Scientist: The target is the pre-16S rRNA-processing nuclease YqgF from Cyanophyceae: MIYLGFDPGQQKCGVAVMDDDRQLYHHAVVSTEDSLSEILMLCDRYKVEHLIMGDQTAAKTWYDRLKTTFPQLPLTLVDERNSSLEARERYWEMYPPRGLDRLIPKGLRQPEGPIDGIVAILLIERYWQGQISRRRF

The starting nanobody, numbered sequentially along its chain, is: QVQLQESGGGLVQPGGSLRLSCAASGTIFSSKVMGWYRQAPGKERELVASISKSDRKFYAESVEGRFTISRDNVKNTLYLQMNSLKPEDTAMYYCRDFDTQSWGQGTQVTVSS

The two are predicted to dock like this:
């Protein structure tokens, strides 16, 4: 089964596409104004079968929009509490520092890019772990 | 309410070209996500192309390089330029406004020798 994870944001959103074998096909940060078009393209290209989204920033607005855009796809809210902190740690697992950057203490390191795409990965993984949001819309 | 009207369909030979238009009343396209869908007999509607609020363009893999989506904000019209048409492109083509979830009535495209 192919999943799309979506982390809505005020200015930027995270997206990720993964399968049941934890294979990562895509992850990115997109502007909020381009996010619907990106989701449309990814769902078509990867034949996405299930939408996963975070339950915090603008969640009701985005839930309603995705439900009406994709009425035949399951859409599940996932608890995203502390997901940004977890994503920061996951960034360094995925992109270990190189060369002289290894000398910078972990607490002083800054990711070179936005981590919202990694949050989207974590949302899919939380779904697999049963961390479903209790919010109702 | 928003009304969408497609035009420009017809019968064309393989390798031919058509330009579809979608005219809107009661809305402005320049700040909207718009798209073209198609539906062949016995199949579900599928996305063909979309255009984002910032004019980024996205295409289904089956039409990339052959089709071009565009819009004219002065005329408030969405276009689909279809080149190198194949029999597999035969379908009813629909315009969609993703903000209002409105659909047009459709225009038939038939590619046949």
């Amino acid at each position: 089964m192919i999943y799309l994870g979506f982390d809505p944001g005020q200015q930027k959103c995270g997206v990720a596409v993964m399968d049941d074998d934890r294979q990562l096909y895509h992850h990115a940060v997109v502007s909020t104004e381009d996010s619907l078009s990106e989701i449309l393209m990814l769902c078509d290209r990867y034949k996405v079968e299930h939408l996963i989204m975070g339950d915090q920033t603008a969640a009701k607005t985005w839930y309603d929009r995705l439900k009406t855009t994709f009425p035949q796809l399951p859409l599940t809210l996932v608890d995203e509490r502390n997901s940004s902190l977890e994503a920061r740690e996951r960034y360094w697992e995925m992109y270990p520092p190189r060369g002289l950057d290894r000398l910078i203490p972990k607490g002083l390191r800054q990711p070179e890019g936005p981590i919202d795409g990694i949050v989207a990965i974590l949302l899919i993984e939380r779904y697999w772990q049963g961390q479903i949001s209790r919010r109702r819309f | 309410q928003v009304q969408l009207q497609e035009s420009g369909g017809g019968l064309v030979q393989p390798g031919g070209s058509l330009r579809l238009s979608c005219a809107a009343s009661g809305t402005i396209f320049s700040s909207k996500v718009m798209g073209w869908y198609r539906q062949a007999p016995g199949k579900e509607r599928e996305l063909v192309a979309s255009i984002s609020k910032s004019d980024r363009k996205f295409y289904a893999e089956s039409v990339e390089g052959r089709f071009t989506i565009s819009r004219d904000n002065v005329k408030n019209t969405l276009y689909l330029q279809m080149n190198s048409l194949k029999p597999e492109d035969t379908a009813m083509y629909y315009c969609r406004d993703f903000d209002t979830q409105s659909w047009g009535q459709g225009t038939q495209v038939t590619v046949s020798s």

Colleague: All structures and binding effects here are computational predictions, not experimental measurements.

Scientist: What does I51L+F98Y do to the nanobody? I51 in CDR2 grazes target S37, while F98 in CDR3 rests against target L36, L40 and T69.

Colleague: It is predicted to destabilize the complex, and no reliable pose emerges. A tyrosine hydroxyl may sit poorly beside those leucines, but I51L could also be responsible.

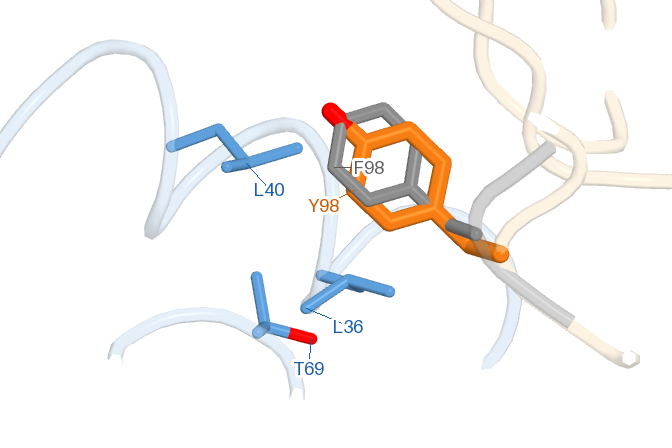
F98Y is shown near target L36, L40 and T69, with the old side chain gray, the new one orange and target residues blue. Dashes in these pictures mark polar contacts in a single prediction; the text goes by what most predictions agree on, which may be fewer bonds.

Scientist: And S52R+S54N+R96Y? Both CDR2 serines hydrogen-bond to target D34, and R96 in CDR3 bonds to the backbone of target T68.

Colleague: The calculation disfavors it and leaves the binding mode uncertain. Disturbing hydrogen bonds in both loops at once may be too costly.

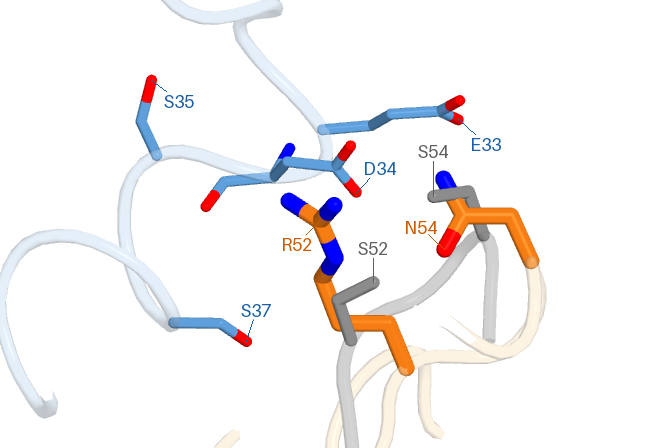
S52R and S54N are laid onto the template's pose near target E33, D34 and S37.

Scientist: Suppose the serines stay, in R96Y+D99Q. R96 has that backbone bond, and D99, also in CDR3, has no lasting target contact.

Colleague: That is predicted to be harmful, with no dependable placement. Tyrosine may not reproduce arginine's flexible reach to a backbone carbonyl, though D99Q clouds the comparison.

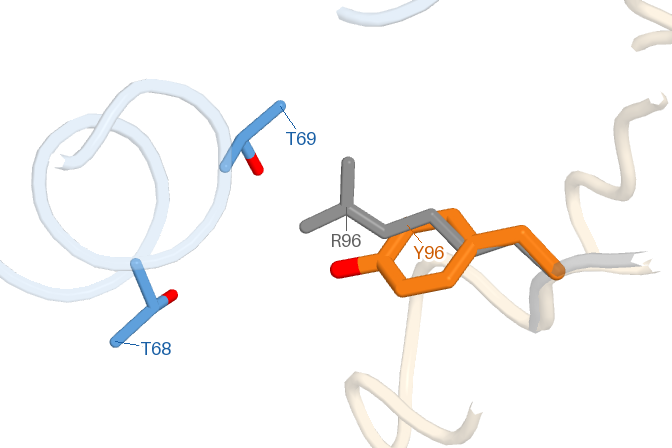
R96Y is overlaid on the template's pose beside target T68 and T69.

Scientist: How about V33I+R56P? V33 in CDR1 touches target L36, and R56 in CDR2 lies against target D34.

Colleague: This mutant is disfavored, and its pose is unresolved. Proline removes a positive charge near an acid and constrains the backbone, while isoleucine adds bulk. Either could matter.

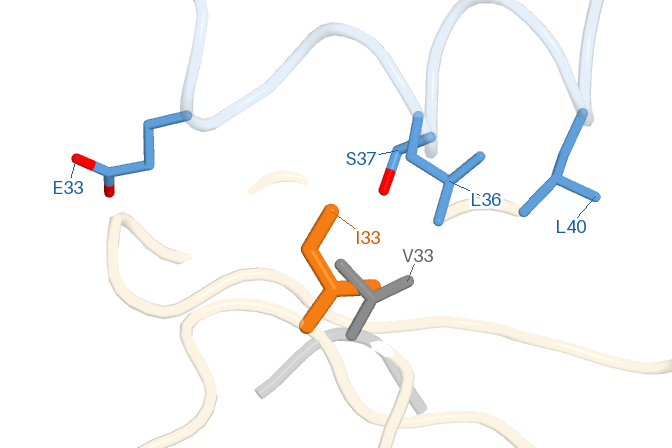
V33I is shown with target E33, L36, S37 and L40.

Scientist: V33T+S54Y+R56L alters those same positions, plus S54, which contacts target E33 as well as D34. What happens?

Colleague: It is predicted to destabilize the complex and yields no convincing arrangement. The changes plausibly mismatch the surface, putting a polar group by a leucine and greasier side chains by acids.

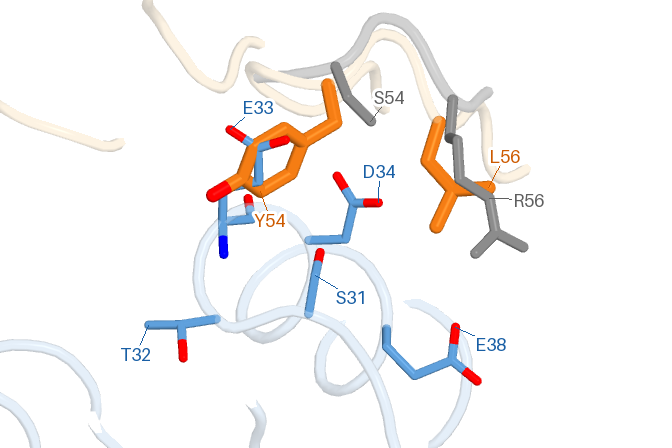
R56L and S54Y are superimposed on the template's pose near target E33, D34 and E38.

Scientist: What about S52R+Y59W+D99T? S52 bonds to target D34, Y59 in CDR2 just brushes target R45, and D99 has no steady partner.

Colleague: The prediction is that it is harmful, with no trustworthy pose. Arginine complements an acid in charge, but may be too long for a site that serine already reaches. Its effect isn't isolated here.

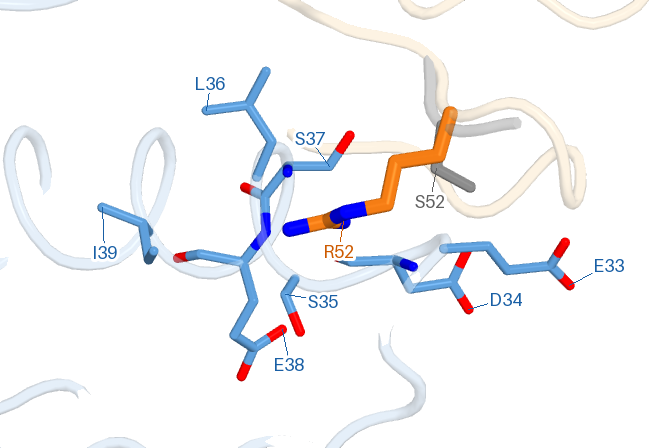
S52R is laid onto the template's pose among target residues including D34, S37 and E38.

Scientist: Take F58W alone. This CDR2 phenylalanine leans on target S37 and M41.

Colleague: The calculation disfavors it, and the nanobody finds no clear position. I infer that the larger double ring fits poorly against that target helix.

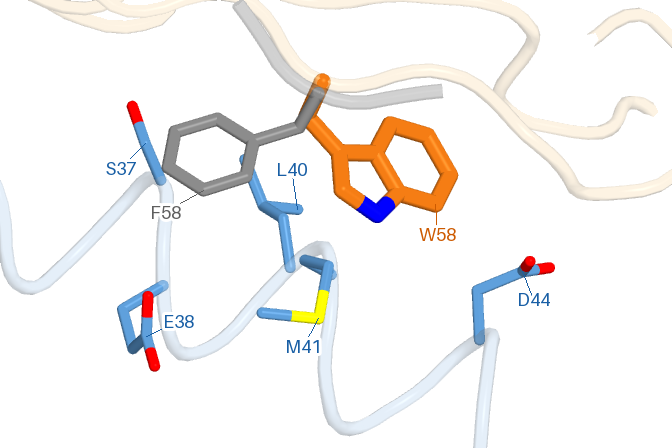
F58W is shown with target S37, E38, M41 and D44.

Scientist: And S54H, replacing a serine that touches target E33 and bonds to D34?

Colleague: By itself it is predicted to be harmful, leaving the pose in doubt. Histidine can donate a hydrogen bond too, so serine's small size and geometry are probably what suit this site.

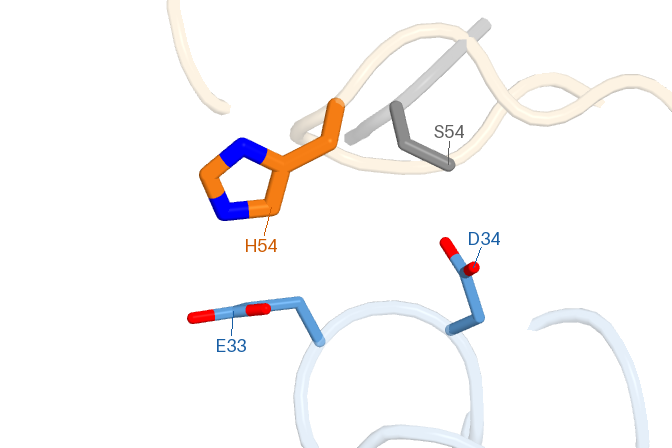
S54H is shown beside target E33 and D34.

Scientist: How does S50D+F58Y fare? S50 in CDR2 skims target S37 and L40, and F58 sits on target S37 and M41.

Colleague: The pair is predicted to destabilize the complex, without a credible pose. Burying an aspartate near a leucine, on an already acidic face, could be costly. This mutant can't tell us about tyrosine alone.

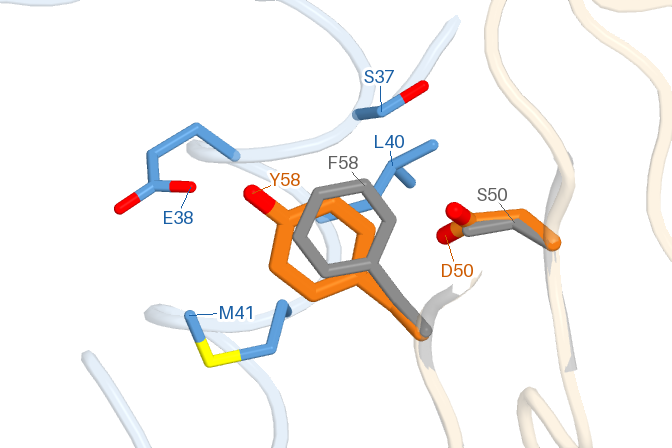
F58Y and S50D are overlaid on the template's pose near target S37, E38, L40 and M41.

Scientist: Consider S54R+R56N+F58S. S54 and R56 both meet target D34, and F58 covers target M41.

Colleague: It is disfavored, with no well-defined binding mode. Shrinking the ring to serine presumably gives up hydrophobic packing, while the other changes may upset the fit around the aspartate.

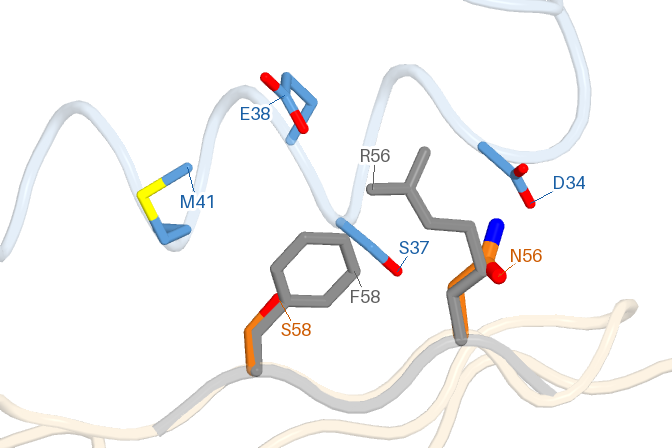
F58S and R56N are placed on the template's pose by target D34, S37, E38 and M41.

Scientist: What of S52L+F58W+D99E? That involves S52's bond to target D34, F58's packing on target S37 and M41, and the unpartnered D99.

Colleague: It is predicted to be harmful and has no reliable pose, so the starting design is still the template. F58W is already disfavored alone, and leucine's side chain cannot hydrogen-bond to the aspartate.

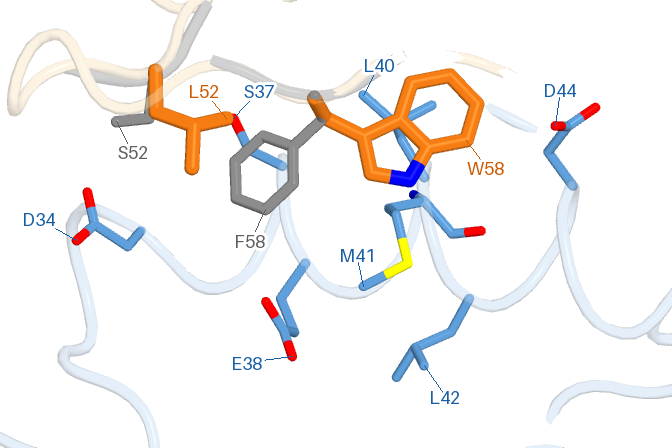
F58W and S52L are laid onto the template's pose near target D34, S37, M41 and D44.

Scientist: And F58Y+Y59F? The ring at 58 contacts target S37 and M41, while Y59 only grazes target R45.

Colleague: This is predicted to stabilize the complex, and it becomes the template. Y58 packs against target M41 and D44 and hydrogen-bonds to D44, whereas F59 makes no steady contact. Tyrosine may help by adding a donor to a ring of similar size, though the changes aren't separated. It also makes S50D the likelier problem in the earlier pair.

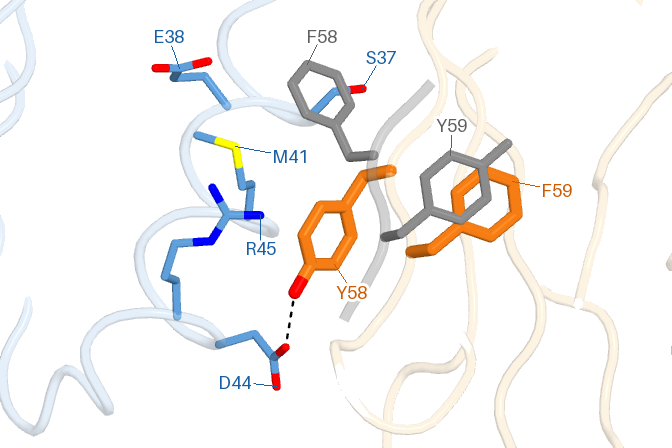
F58Y and Y59F are shown with target S37, M41, D44 and R45.

Scientist: On that template, what does R96H do? The arginine bonds to the backbone of target T68.

Colleague: The calculation strongly disfavors it, and the pose becomes uncertain. Histidine is shorter and mostly uncharged, so it probably cannot maintain that bond.

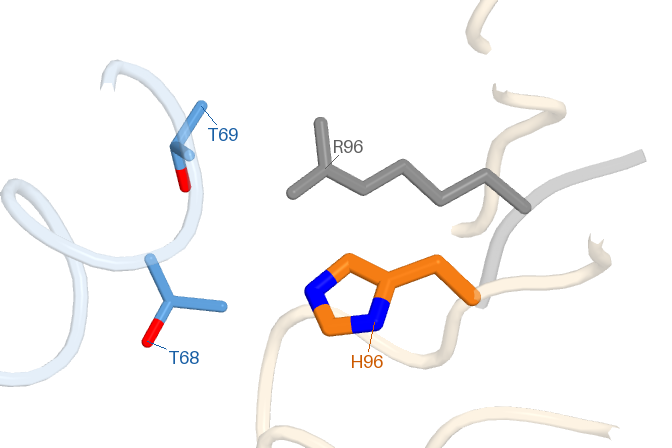
R96H is shown near target T68 and T69.

Scientist: How about S50T? In the template, this serine lightly touches target L40.

Colleague: It is predicted to stabilize the complex substantially and is carried forward. T50 still only brushes target L40, while the nanobody's framework L47 gains contact with target D44. The added methyl might fill space or steady the strand, but the contacts don't explain so large a gain.

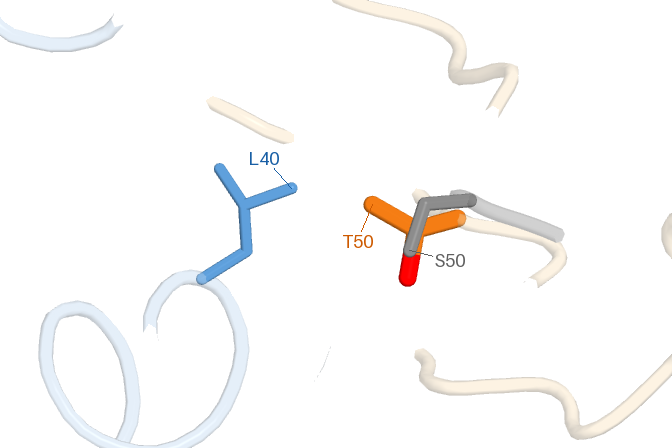
S50T is shown beside target L40.

Scientist: What about R96T? R96 now bonds to the backbone of target T68 and T69, and lies against T69.

Colleague: That is predicted to be very harmful. T96 has no lasting target contact, and the nanobody's F98 loses its packing on target L36 and L40's neighbor across the surface, T69. Arginine's reach seems to hold CDR3 in place, which fits the results with histidine and tyrosine too.

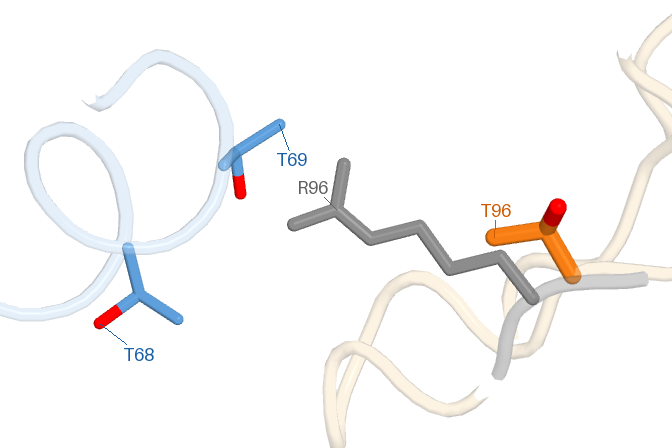
R96T is shown with target T68 and T69.

Scientist: And K32N+F98A+Q101N? K32 in CDR1 has no steady contact. F98 rests on target L36, L40 and T69, and Q101 in CDR3 touches target T68 and bonds to T69.

Colleague: The calculation favors it, making it the template. N32 has no steady partner either, A98 bonds to target T69 through the backbone, and N101 keeps only the T68 contact. The nanobody's V33 gains packing on target L36 and S37, and its L47 on target M41. Meanwhile, K53 loses target E33 and Y58 loses target D44. Smaller CDR3 side chains may let the nanobody settle differently, but no single change can take the credit.

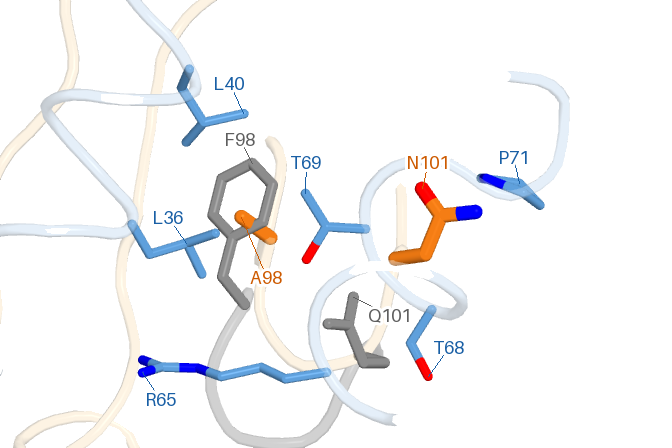
F98A and Q101N are shown near target L36, L40, T68 and T69.

Scientist: Which design comes out best overall?

Colleague: That one, which carries K32N+S50T+F58Y+Y59F+F98A+Q101N. It is strongly favored over the start, and its interface is modelled with confidence: QVQLQESGGGLVQPGGSLRLSCAASGTIFSSNVMGWYRQAPGKERELVATISKSDRKYFAESVEGRFTISRDNVKNTLYLQMNSLKPEDTAMYYCRDADTNSWGQGTQVTVSS

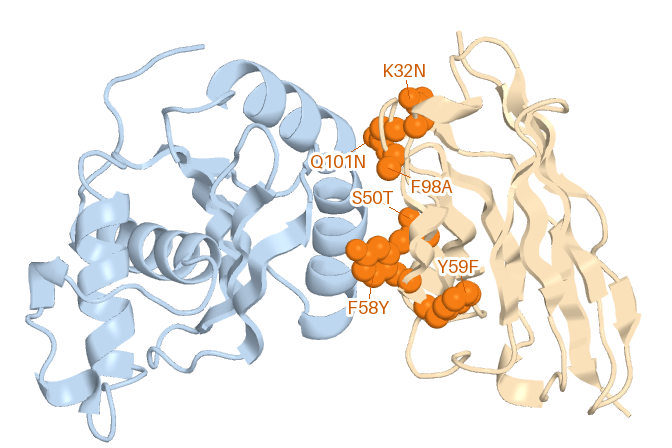
The whole final complex is shown with the target pale blue, the binder pale orange and side chains differing from the start as orange spheres.

Scientist: So what does this target want from a binder?

Colleague: The predictions favor small hydroxyl side chains, binder S52 and S54, hydrogen-bonding to target D34, with R56 alongside. Target L36, L40 and M41 take hydrophobic packing from binder V33, L47 and Y58. That tyrosine's hydroxyl finds a target acid, E38 in the final model, and threonine is preferred at binder position 50, now against target S37.

In CDR3, the predictions favor keeping R96, whose long side chain reaches the target backbone at T69. The smaller A98 and N101 fit against target T69 and T68, so a ring at 98 appears dispensable, and D99 forms a salt bridge with target R65.

The clearest things to avoid are replacing binder R96, histidine at 54 and tryptophan at 58. Bulk at 52 and an acid at 50 also look unfavorable, though those appear only alongside other changes.